The target was the endoribonuclease YbeY from Pseudomonadota, a bacterial enzyme that takes part in maturing ribosomal RNA; the chain modelled may be one domain of it. The binder was an antibody Fv made of a VH and a VL chain, and residues in every chain are numbered sequentially from its first residue. All structures here, and all judgements of better or worse binding, were computed; none was measured in an experiment.

Target sequence: MPAQALEKQKPHNRKNSVFEVTLRIVDKEEMSILNARFRYKQGPTNVLSFPCELPTGIKLKTLPLGDIVICADIVNQEAQVQQKSTDAHWVHMLVHGILHLLGFDHATTHDAEIMESEEIRILTLMGFPNPYH

The site combined a greasy centre with a charged rim. Phe19 and Leu63 on strands, together with Leu102, Ile122 and Leu125 on helices, offered hydrophobic surface. Around them lay basic residues (Arg14, Lys59, Arg121) and acidic ones (Asp105, Asp111, Glu113, Glu118), with the loop residues Gly103 and Phe104 to one side.

Starting design: VH: QVQLQQSGAELVKPGASVKISCKASGYTYKADYINWVKQRPGKGLEWIGQIFLVNGDTNYNGKFKGKATLTADKSSSTAYMQFSSLTSEDSAVYFCARSFGLYPGPFHYWGQGTTLTVSS VL: DIQMTQTTSSLSASLGDRVSISCRASQDISNYLNWYQQKPDGTVKLLIHYASLLHSGVPSRFSGSGFGTDYSLTITNLEQEDIATYFCQQTYGDSYTFGAGTKLEIK

The predicted pose of the binder on its target:
């Protein structure tokens, strides 16, 4: 399960904080509704990330990042089309979604390179190949 | 783009206190740490500690516990390092460095350095 | 604390050369190994993180390798701008530690 793998990757030296992510797996119909409602786009997509604002002035041991919604059918189809391991593609999509919750994006070439480097590092720690080759 | 801007050089007397600032600008990350590093002339780099900007949690090199105090103002994205009871051994260049990501990663961006001179 | 050893304190090489700078950790650091460049004016920049991942904007003639306790930074086709001191750093332990640095000079 992706959540167990992510627990093993919690920062070793960040003793007082644990990030929390909610994962929801949906079908194409539900993803289409969410994508239309919250992104104003027609049709389903593979992953949506919904950040949660972190409280200020209050120290919490568990820091909620938000929700990741994954359409299983699309992710499985993408793995087949791209000739990737199903597990590797799922983990990549989850890591990608979590990094978005943390504030990474890929709007510029520089931002994309930073985000991709972090994805590669995490996937390598988990024993998966570089998803960008 | 400028990611970290440190306050200017300081000349202080032994026994005084000093507070050095480090303002982070640009992209905001939830996993966003400011690290502090000491460099004396002819010496290598020493990590002093880090502060998590989201909640102000700190982690210190034990060598600097009780000597350095790290604080942050999240609303201005500014980290501070305060030294007390300064001695000539504290004369150095001090860097702040920004680290972000899920794992203990690199110091992605470094400030320009702040020269501290402790002289009688 | 995890000690980081750069046994070579300085290197002298010619333009266009290939050099390698070694870094050894006192224990296994699981590729939590970074390389930094400090120019003569004092500015510090990240080159390599996680032993082998190139930081954005860094020329591809820089590369990192190694695992466990033994790591290296390789610079090919040396250019004048590569005059700097190179530090390794581990971020595996509770305290982050740096190697003593290797100063690179061009003949």
């Amino acid at each position: 399960m992706p959540a167990q793998a992510l627990e093993k990757q919690k920062p070793h030296n960040r003793k007082n904080s644990v990030f929390e992510v909610t994962l929801r797996i949906v079908d194409k119909e539900e993803m289409s509704i969410l994508n239309a409602r919250f992104r104003y786009k027609q049709g389903p997509t593979n992953v949506l990330s919904f950040p949660c604002e972190l409280p200020t002035g209050i120290k919490l041991k568990t820091l909620p990042l938000g929700d990741i919604v994954i359409c299983a059918d699309i992710v499985n189809q993408e793995a087949q089309v791209q000739q990737k391991s199903t597990d590797a593609h799922w983990v990549h999509m989850l890591v990608h979604g979590i990094l978005h919750l943390l504030g990474f994006d890929h709007a510029t070439t520089h931002d994309a390179e930073i985000m991709e480097s972090e994805e590669i590092r995490i996937l390598t720690l988990m024993g998966f190949p570089n998803p960008y080759h | 783009q400028v990611q970290l801007q440190q306050s200017g050089a300081e000349l202080v007397k032994p026994g005084a206190s000093v507070k050095i600032s480090c303002k982070a600008s640009g992209y905001t990350y939830k996993a966003d740490y400011i690290n502090w590093v000491k460099q004396r002339p002819g010496k290598g780099l020493e990590w002093i500690g880090q502060i998590f900007l989201v909640n102000g949690d700190t982690n210190y090199n034990g060598k600097f516990k009780g000597k350095a105090t790290l604080t942050a103002d999240k609303s201005s994205s500014t980290a501070y390092m305060q030294f007390s009871s300064l001695t000539s051994e504290d004369s150095a260049v001090y860097f702040c460095a920004r680290s972000f990501g899920l794992y203990p990663g690199p110091f992605h961006y470094w400030g320009q350095g702040t020269t501290l001179t402790v002289s009688s | 604390d995890i000690q980081m050893t750069q046994t070579t304190s300085s290197l002298s090489a010619s333009l266009g050369d290939r050099v390698s700078i070694s870094c050894r950790a006192s224990q296994d650091i699981s590729n939590y190994l970074n390389w930094y460049q400090q120019k003569p004016d004092g500015t510090v920049k990240l080159l390599i993180h996680y032993a082998s991942l190139l930081h954005s904007g860094v020329p591809s003639r820089f590369s990192g390798s190694g695992f466990g306790t033994d790591y290296s930074l390789t610079i090919t086709n040396l250019e004048q701008e590569d005059i700097a001191t190179y530090f390794c750093q581990q971020t595996y332990g509770d305290s982050y530690t740096f190697g003593a640095g290797t100063k690179l000079e061009i003949k």

In the starting model, VH supplied most of the contacts. The third heavy-chain loop, CDR-H3, placed Leu102 and Tyr103 against the helices, while CDR-H1 covered the Gly103–Phe104 loop and CDR-H2 reached Phe19, Leu54 and Leu63. VL added contacts to the helices through Tyr32, His49, Tyr50, Leu53 and Ser56. Each mutant below was built on the working design, meaning the best design up to that point.

When D94T was introduced in CDR-L3 of VL, the complex with the target was predicted to be weaker, and the working design stayed as it was. Asp94 had made no steady contact with the target, and the model did not place Thr94 reliably. The swap exchanged a negative charge for a small, neutral polar group, but the contacts do not show why that should have mattered.

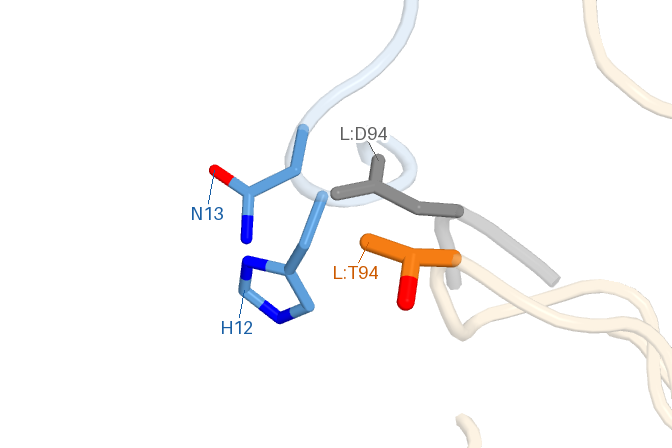
VL D94T beside target residues His12 and Asn13, with the old side chain in gray, the new one in orange and the target's residues in blue. Each close-up shows one of several predicted models, with close polar atoms joined by dashes; the discussion ignores those that don't recur across predictions.

The VH swap Y103H, in CDR-H3, likely made the binder a looser one than the working design, which was therefore kept. Tyr103 had been a busy residue: it hydrogen-bonded to Gln9 and packed against Gln9, Arg121, Ile122 and Leu125 of the target. The model gave no dependable position for His103. A probable reason is that histidine, being smaller and more polar than tyrosine, was a poorer match for a surface that included Ile122 and Leu125.

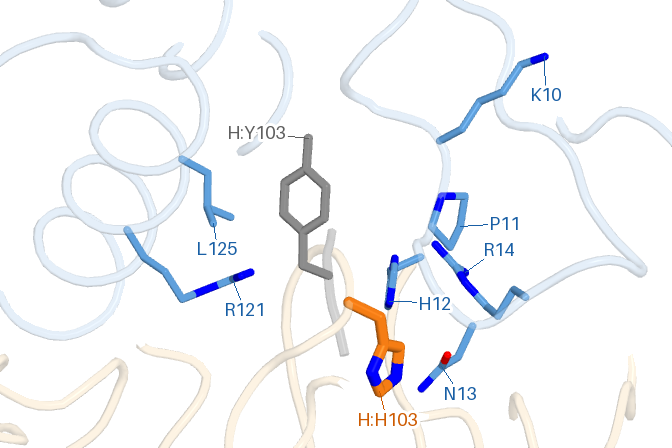
VH Y103H near target residues Pro11, His12, Arg121 and Leu125.

In this model, the VH swap Y29M appeared to leave the binder worse at binding the target, and it was not carried forward. Tyr29, in CDR-H1, had packed against Gly103 and Phe104 of the target. Methionine is also large and hydrophobic, but it has no aromatic ring, and its position was uncertain in the model. The loss of the ring beside Phe104 may account for the weaker prediction.

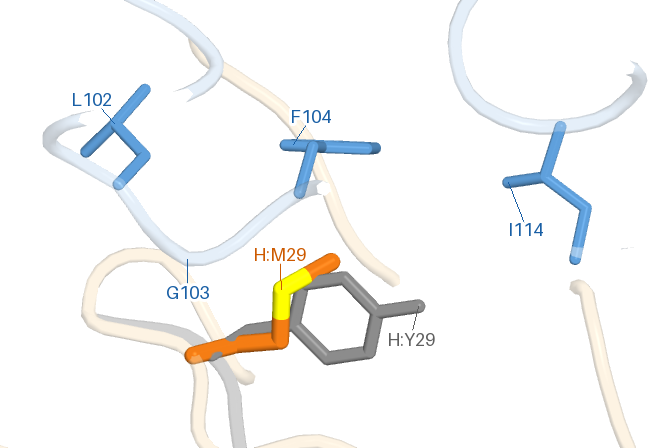
VH Y29M near target residues Leu102, Gly103, Phe104 and Ile114.

Here G93N, in CDR-L3 of VL, was predicted to lower binding, so the working design again stood. Gly93 had only grazed Asn13 of the target, and Asn93 could not be placed with confidence. Asparagine brings a polar side chain where glycine has none, and the added bulk may have been hard to accommodate, though the contacts are too sparse to confirm it.

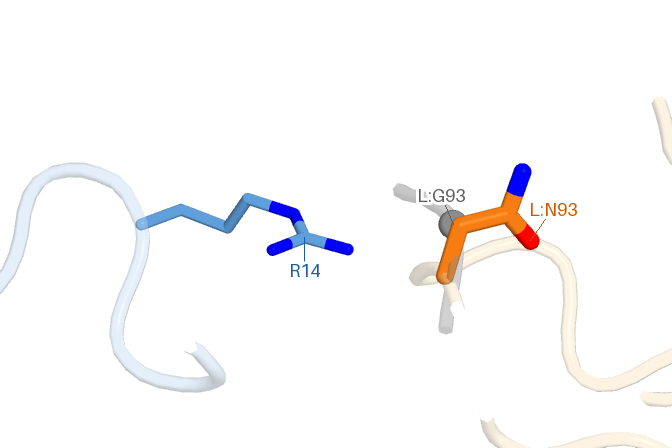
VL G93N near target residue Arg14.

When Y33H was introduced in CDR-H1 of VH, the complex with the target was predicted to be tighter, and the swap was carried into the working design. Tyr33 had packed against Arg14 of the target, whereas His33 made only slight contact with it. The gains appeared in CDR-H3 instead, where the backbones of Tyr103 and Pro104 each formed a hydrogen bond to Arg121. In exchange, VH Leu102 lost its packing on Ile98, and Tyr103 lost its packing on Arg121. The smaller side chain may have given CDR-H3 room to settle differently, but the direct contacts at position 33 do not explain the improvement.

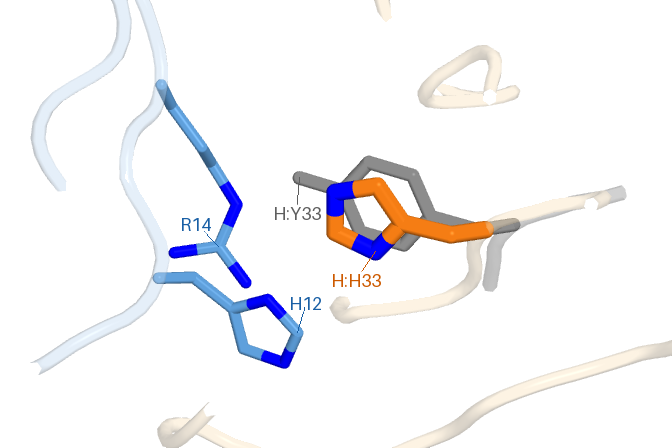
VH Y33H near target residues His12 and Arg14.

The VH swap Y27F likely made the binder a looser one than the working design, and it was dropped. In CDR-H1, the side chain of Tyr27 had hydrogen-bonded to the backbone of the target's Gly103 and packed against the same residue. Phenylalanine keeps the ring but lacks the hydroxyl group, so it could not make that hydrogen bond. The loss of polarity is a reasonable explanation, although the model did not settle on a position for Phe27.

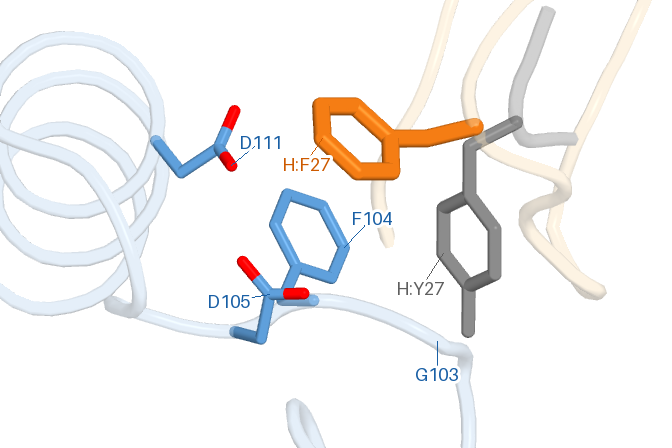
VH Y27F near target residues Gly103, Phe104, Asp105 and Asp111.

In this model, the VH swap S99E appeared to leave the binder better at binding the target, and Glu99 joined the working design. Neither Ser99 nor Glu99, in CDR-H3, made a steady contact with the target. The changes lay elsewhere: Tyr103 packed on Leu6, the backbone of Gly105 gained a hydrogen bond to Arg121, and VL His55 packed on Ile114. The new negative charge may have acted at a distance on a site with several basic residues, but no direct contact supports that reading.

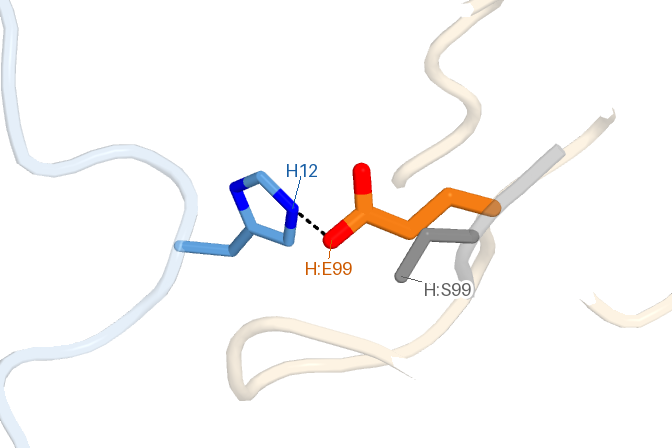
VH S99E near target residue His12.

Here the VH swap Y27N was predicted to raise binding, and it too was carried forward. By this stage Tyr27 no longer held a steady contact with the target. Asn27 touched Gly103, Asp105 and Asp111, though only lightly, and VH Leu102 gained packing on Ile122. A small polar side chain probably suited this polar, acidic edge better than a large ring. That would also fit the weaker prediction for phenylalanine, which is bulky and has no polar group.

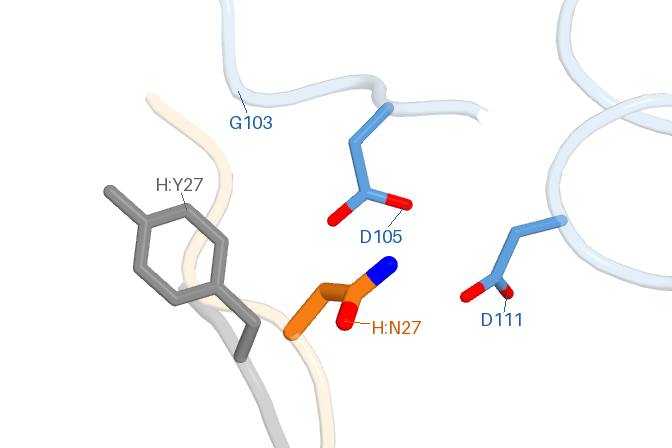
VH Y27N near target residues Gly103, Asp105 and Asp111.

When L102Y was introduced in CDR-H3 of VH, the complex with the target was predicted to be much weaker, and the working design was kept. VH Leu102 had packed against Phe19, Leu102 and Ile122 of the target, and its backbone had hydrogen-bonded to Glu118. Tyr102 had no reliable position in the model. Tyrosine is bulkier than leucine and carries a polar hydroxyl, so it was probably a poor fit for a greasy spot that leucine had filled.

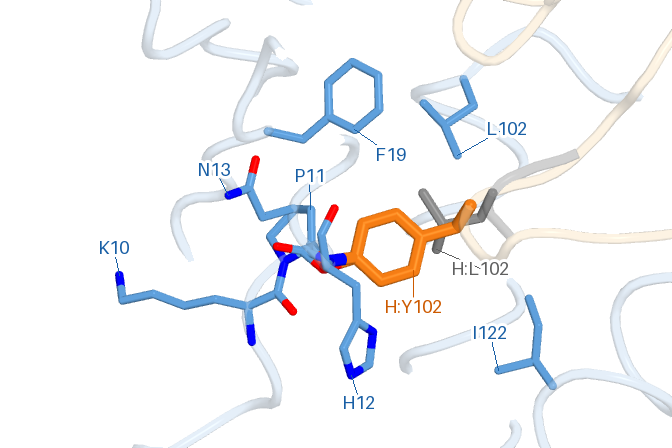
VH L102Y near target residues Phe19, Leu102 and Ile122.

The VH swap G105D likely made the binder a far looser one than the working design, and it was not kept. Gly105, in CDR-H3, had contributed a backbone hydrogen bond to Arg121. Asp105 formed a salt bridge with Arg121 and packed against it, yet it also sat close to Glu118, which carries the same negative charge. VH Leu102 gained a backbone hydrogen bond to Arg121, while Tyr103 lost its own, along with its packing on Ile122 and Leu125. Repulsion from Glu118 and the loss of Tyr103's contacts probably outweighed the new salt bridge.

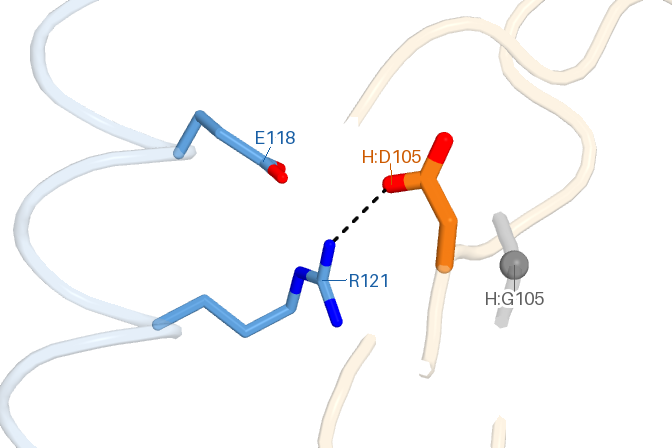
VH G105D near target residues Glu118 and Arg121.

In this model, the VH swap E99S, which restored the original serine, appeared to leave the binder much worse at binding the target. Glu99 therefore stayed. As before, neither side chain touched the target steadily, but the backbone hydrogen bond from Gly105 to Arg121 disappeared. That bond had appeared when glutamate was first introduced, so the two mutants agree that glutamate was favored here. Its charge may be what helped, though the effect seems to have been indirect.

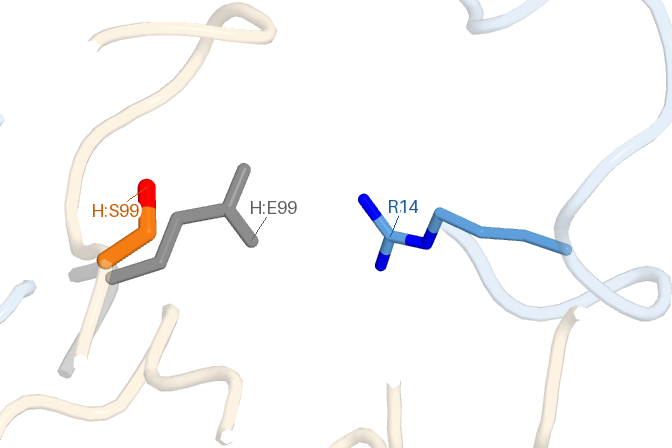
VH E99S near target residue Arg14.

Here the VH swap Y29I was predicted to lower binding, and Tyr29 was retained. Tyr29 had packed on both Gly103 and Phe104 of the target, while Ile29 packed on Phe104 alone. Several contacts appeared nearby: Ala31 packed on the target's Leu102, His33 hydrogen-bonded to Arg14, and Pro104 packed on Pro11 in place of His12. These did not rescue the prediction. As with methionine, the likely cost was the aromatic ring.

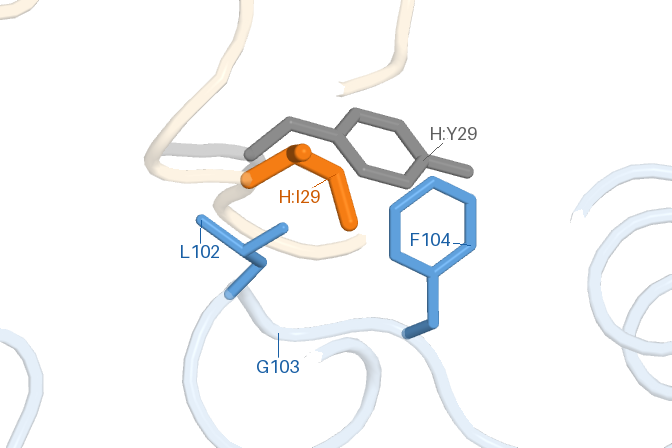
VH Y29I near target residues Leu102, Gly103 and Phe104.

When D57N was introduced in CDR-H2 of VH, the complex with the target was predicted to be much weaker, and the swap was rejected. Asp57 had formed a salt bridge with Lys59 and packed on Asn16. Asn57 is nearly the same size but uncharged, and it kept only a hydrogen bond to Lys59. On the VL side, His55 lost its packing on Ile114 and Ser56 its hydrogen bond to His110. Losing the negative charge opposite a lysine is the most likely reason for the drop.

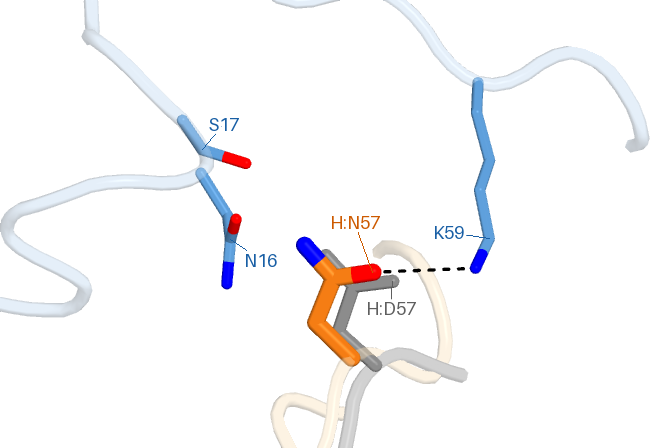
VH D57N near target residues Asn16, Ser17 and Lys59.

The VH swap Y109T likely made the binder a looser one than the working design, which was left unchanged. Tyr109, in CDR-H3, had hydrogen-bonded to His110 of the target, but Thr109 made no steady contact. The backbone of Gly101 gained a hydrogen bond to Arg14, and VL His55 lost its packing on Ile114. Threonine was probably too short to replace what tyrosine had done.

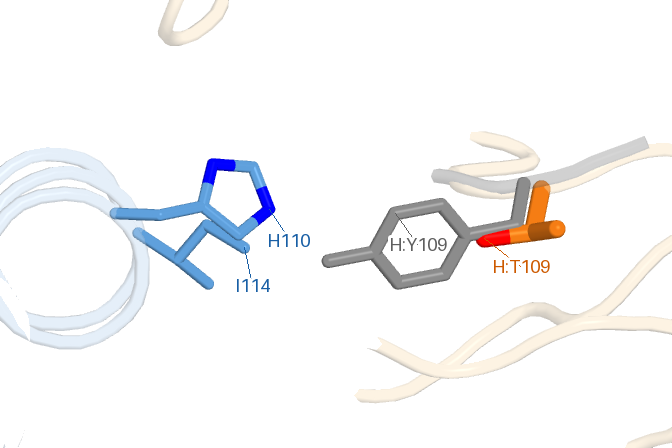
VH Y109T near target residues His110 and Ile114.

The best design overall was therefore the starting Fv with three VH swaps, Y33H + S99E + Y27N. It was predicted to bind far better than the starting design, although confidence in its modelled interface was only moderate.

Final design: VH: QVQLQQSGAELVKPGASVKISCKASGNTYKADHINWVKQRPGKGLEWIGQIFLVNGDTNYNGKFKGKATLTADKSSSTAYMQFSSLTSEDSAVYFCAREFGLYPGPFHYWGQGTTLTVSS VL: DIQMTQTTSSLSASLGDRVSISCRASQDISNYLNWYQQKPDGTVKLLIHYASLLHSGVPSRFSGSGFGTDYSLTITNLEQEDIATYFCQQTYGDSYTFGAGTKLEIK

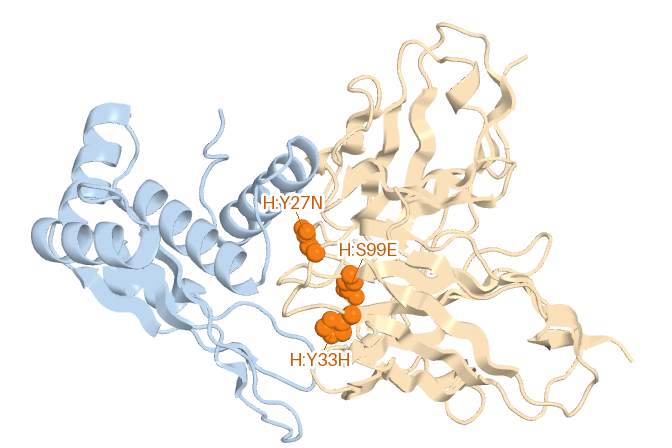
The whole final complex, with the target in pale blue, the binder in pale orange and the side chains that differ from the start shown as orange spheres.

Taken together, the predictions favor a binder that meets this target mainly through VH, with a greasy, aromatic core and well-placed charges around it. In CDR-H3, they favor leucine at 102 against Phe19, Leu102 and Ile122 of the target, and tyrosine at 103 near Ile122 and Leu125. Tyrosine was also favored at 109, where it reached His110, and glycine at 105, where an aspartate came too close to Glu118 even while pairing with Arg121. In CDR-H1, position 29 called for an aromatic side chain beside Gly103 and Phe104, since neither methionine nor isoleucine sufficed. Position 27 suited a small polar residue near Asp105 and Asp111, and asparagine was preferred there to tyrosine, with phenylalanine worse than tyrosine. In CDR-H2, a negative charge at 57 was favored opposite Lys59.

Other preferences are less well explained. Histidine was favored over tyrosine at VH 33, and glutamate over serine at VH 99, yet neither gain came from a strong direct contact. In VL, the predictions favored keeping Gly93 and Asp94, again without a clear structural reason. The main things to avoid, on this evidence, are a bulkier polar residue at the greasy centre, the loss of aromatic rings beside the Gly103–Phe104 loop, the loss of negative charge opposite Lys59, and new negative charge close to Glu118.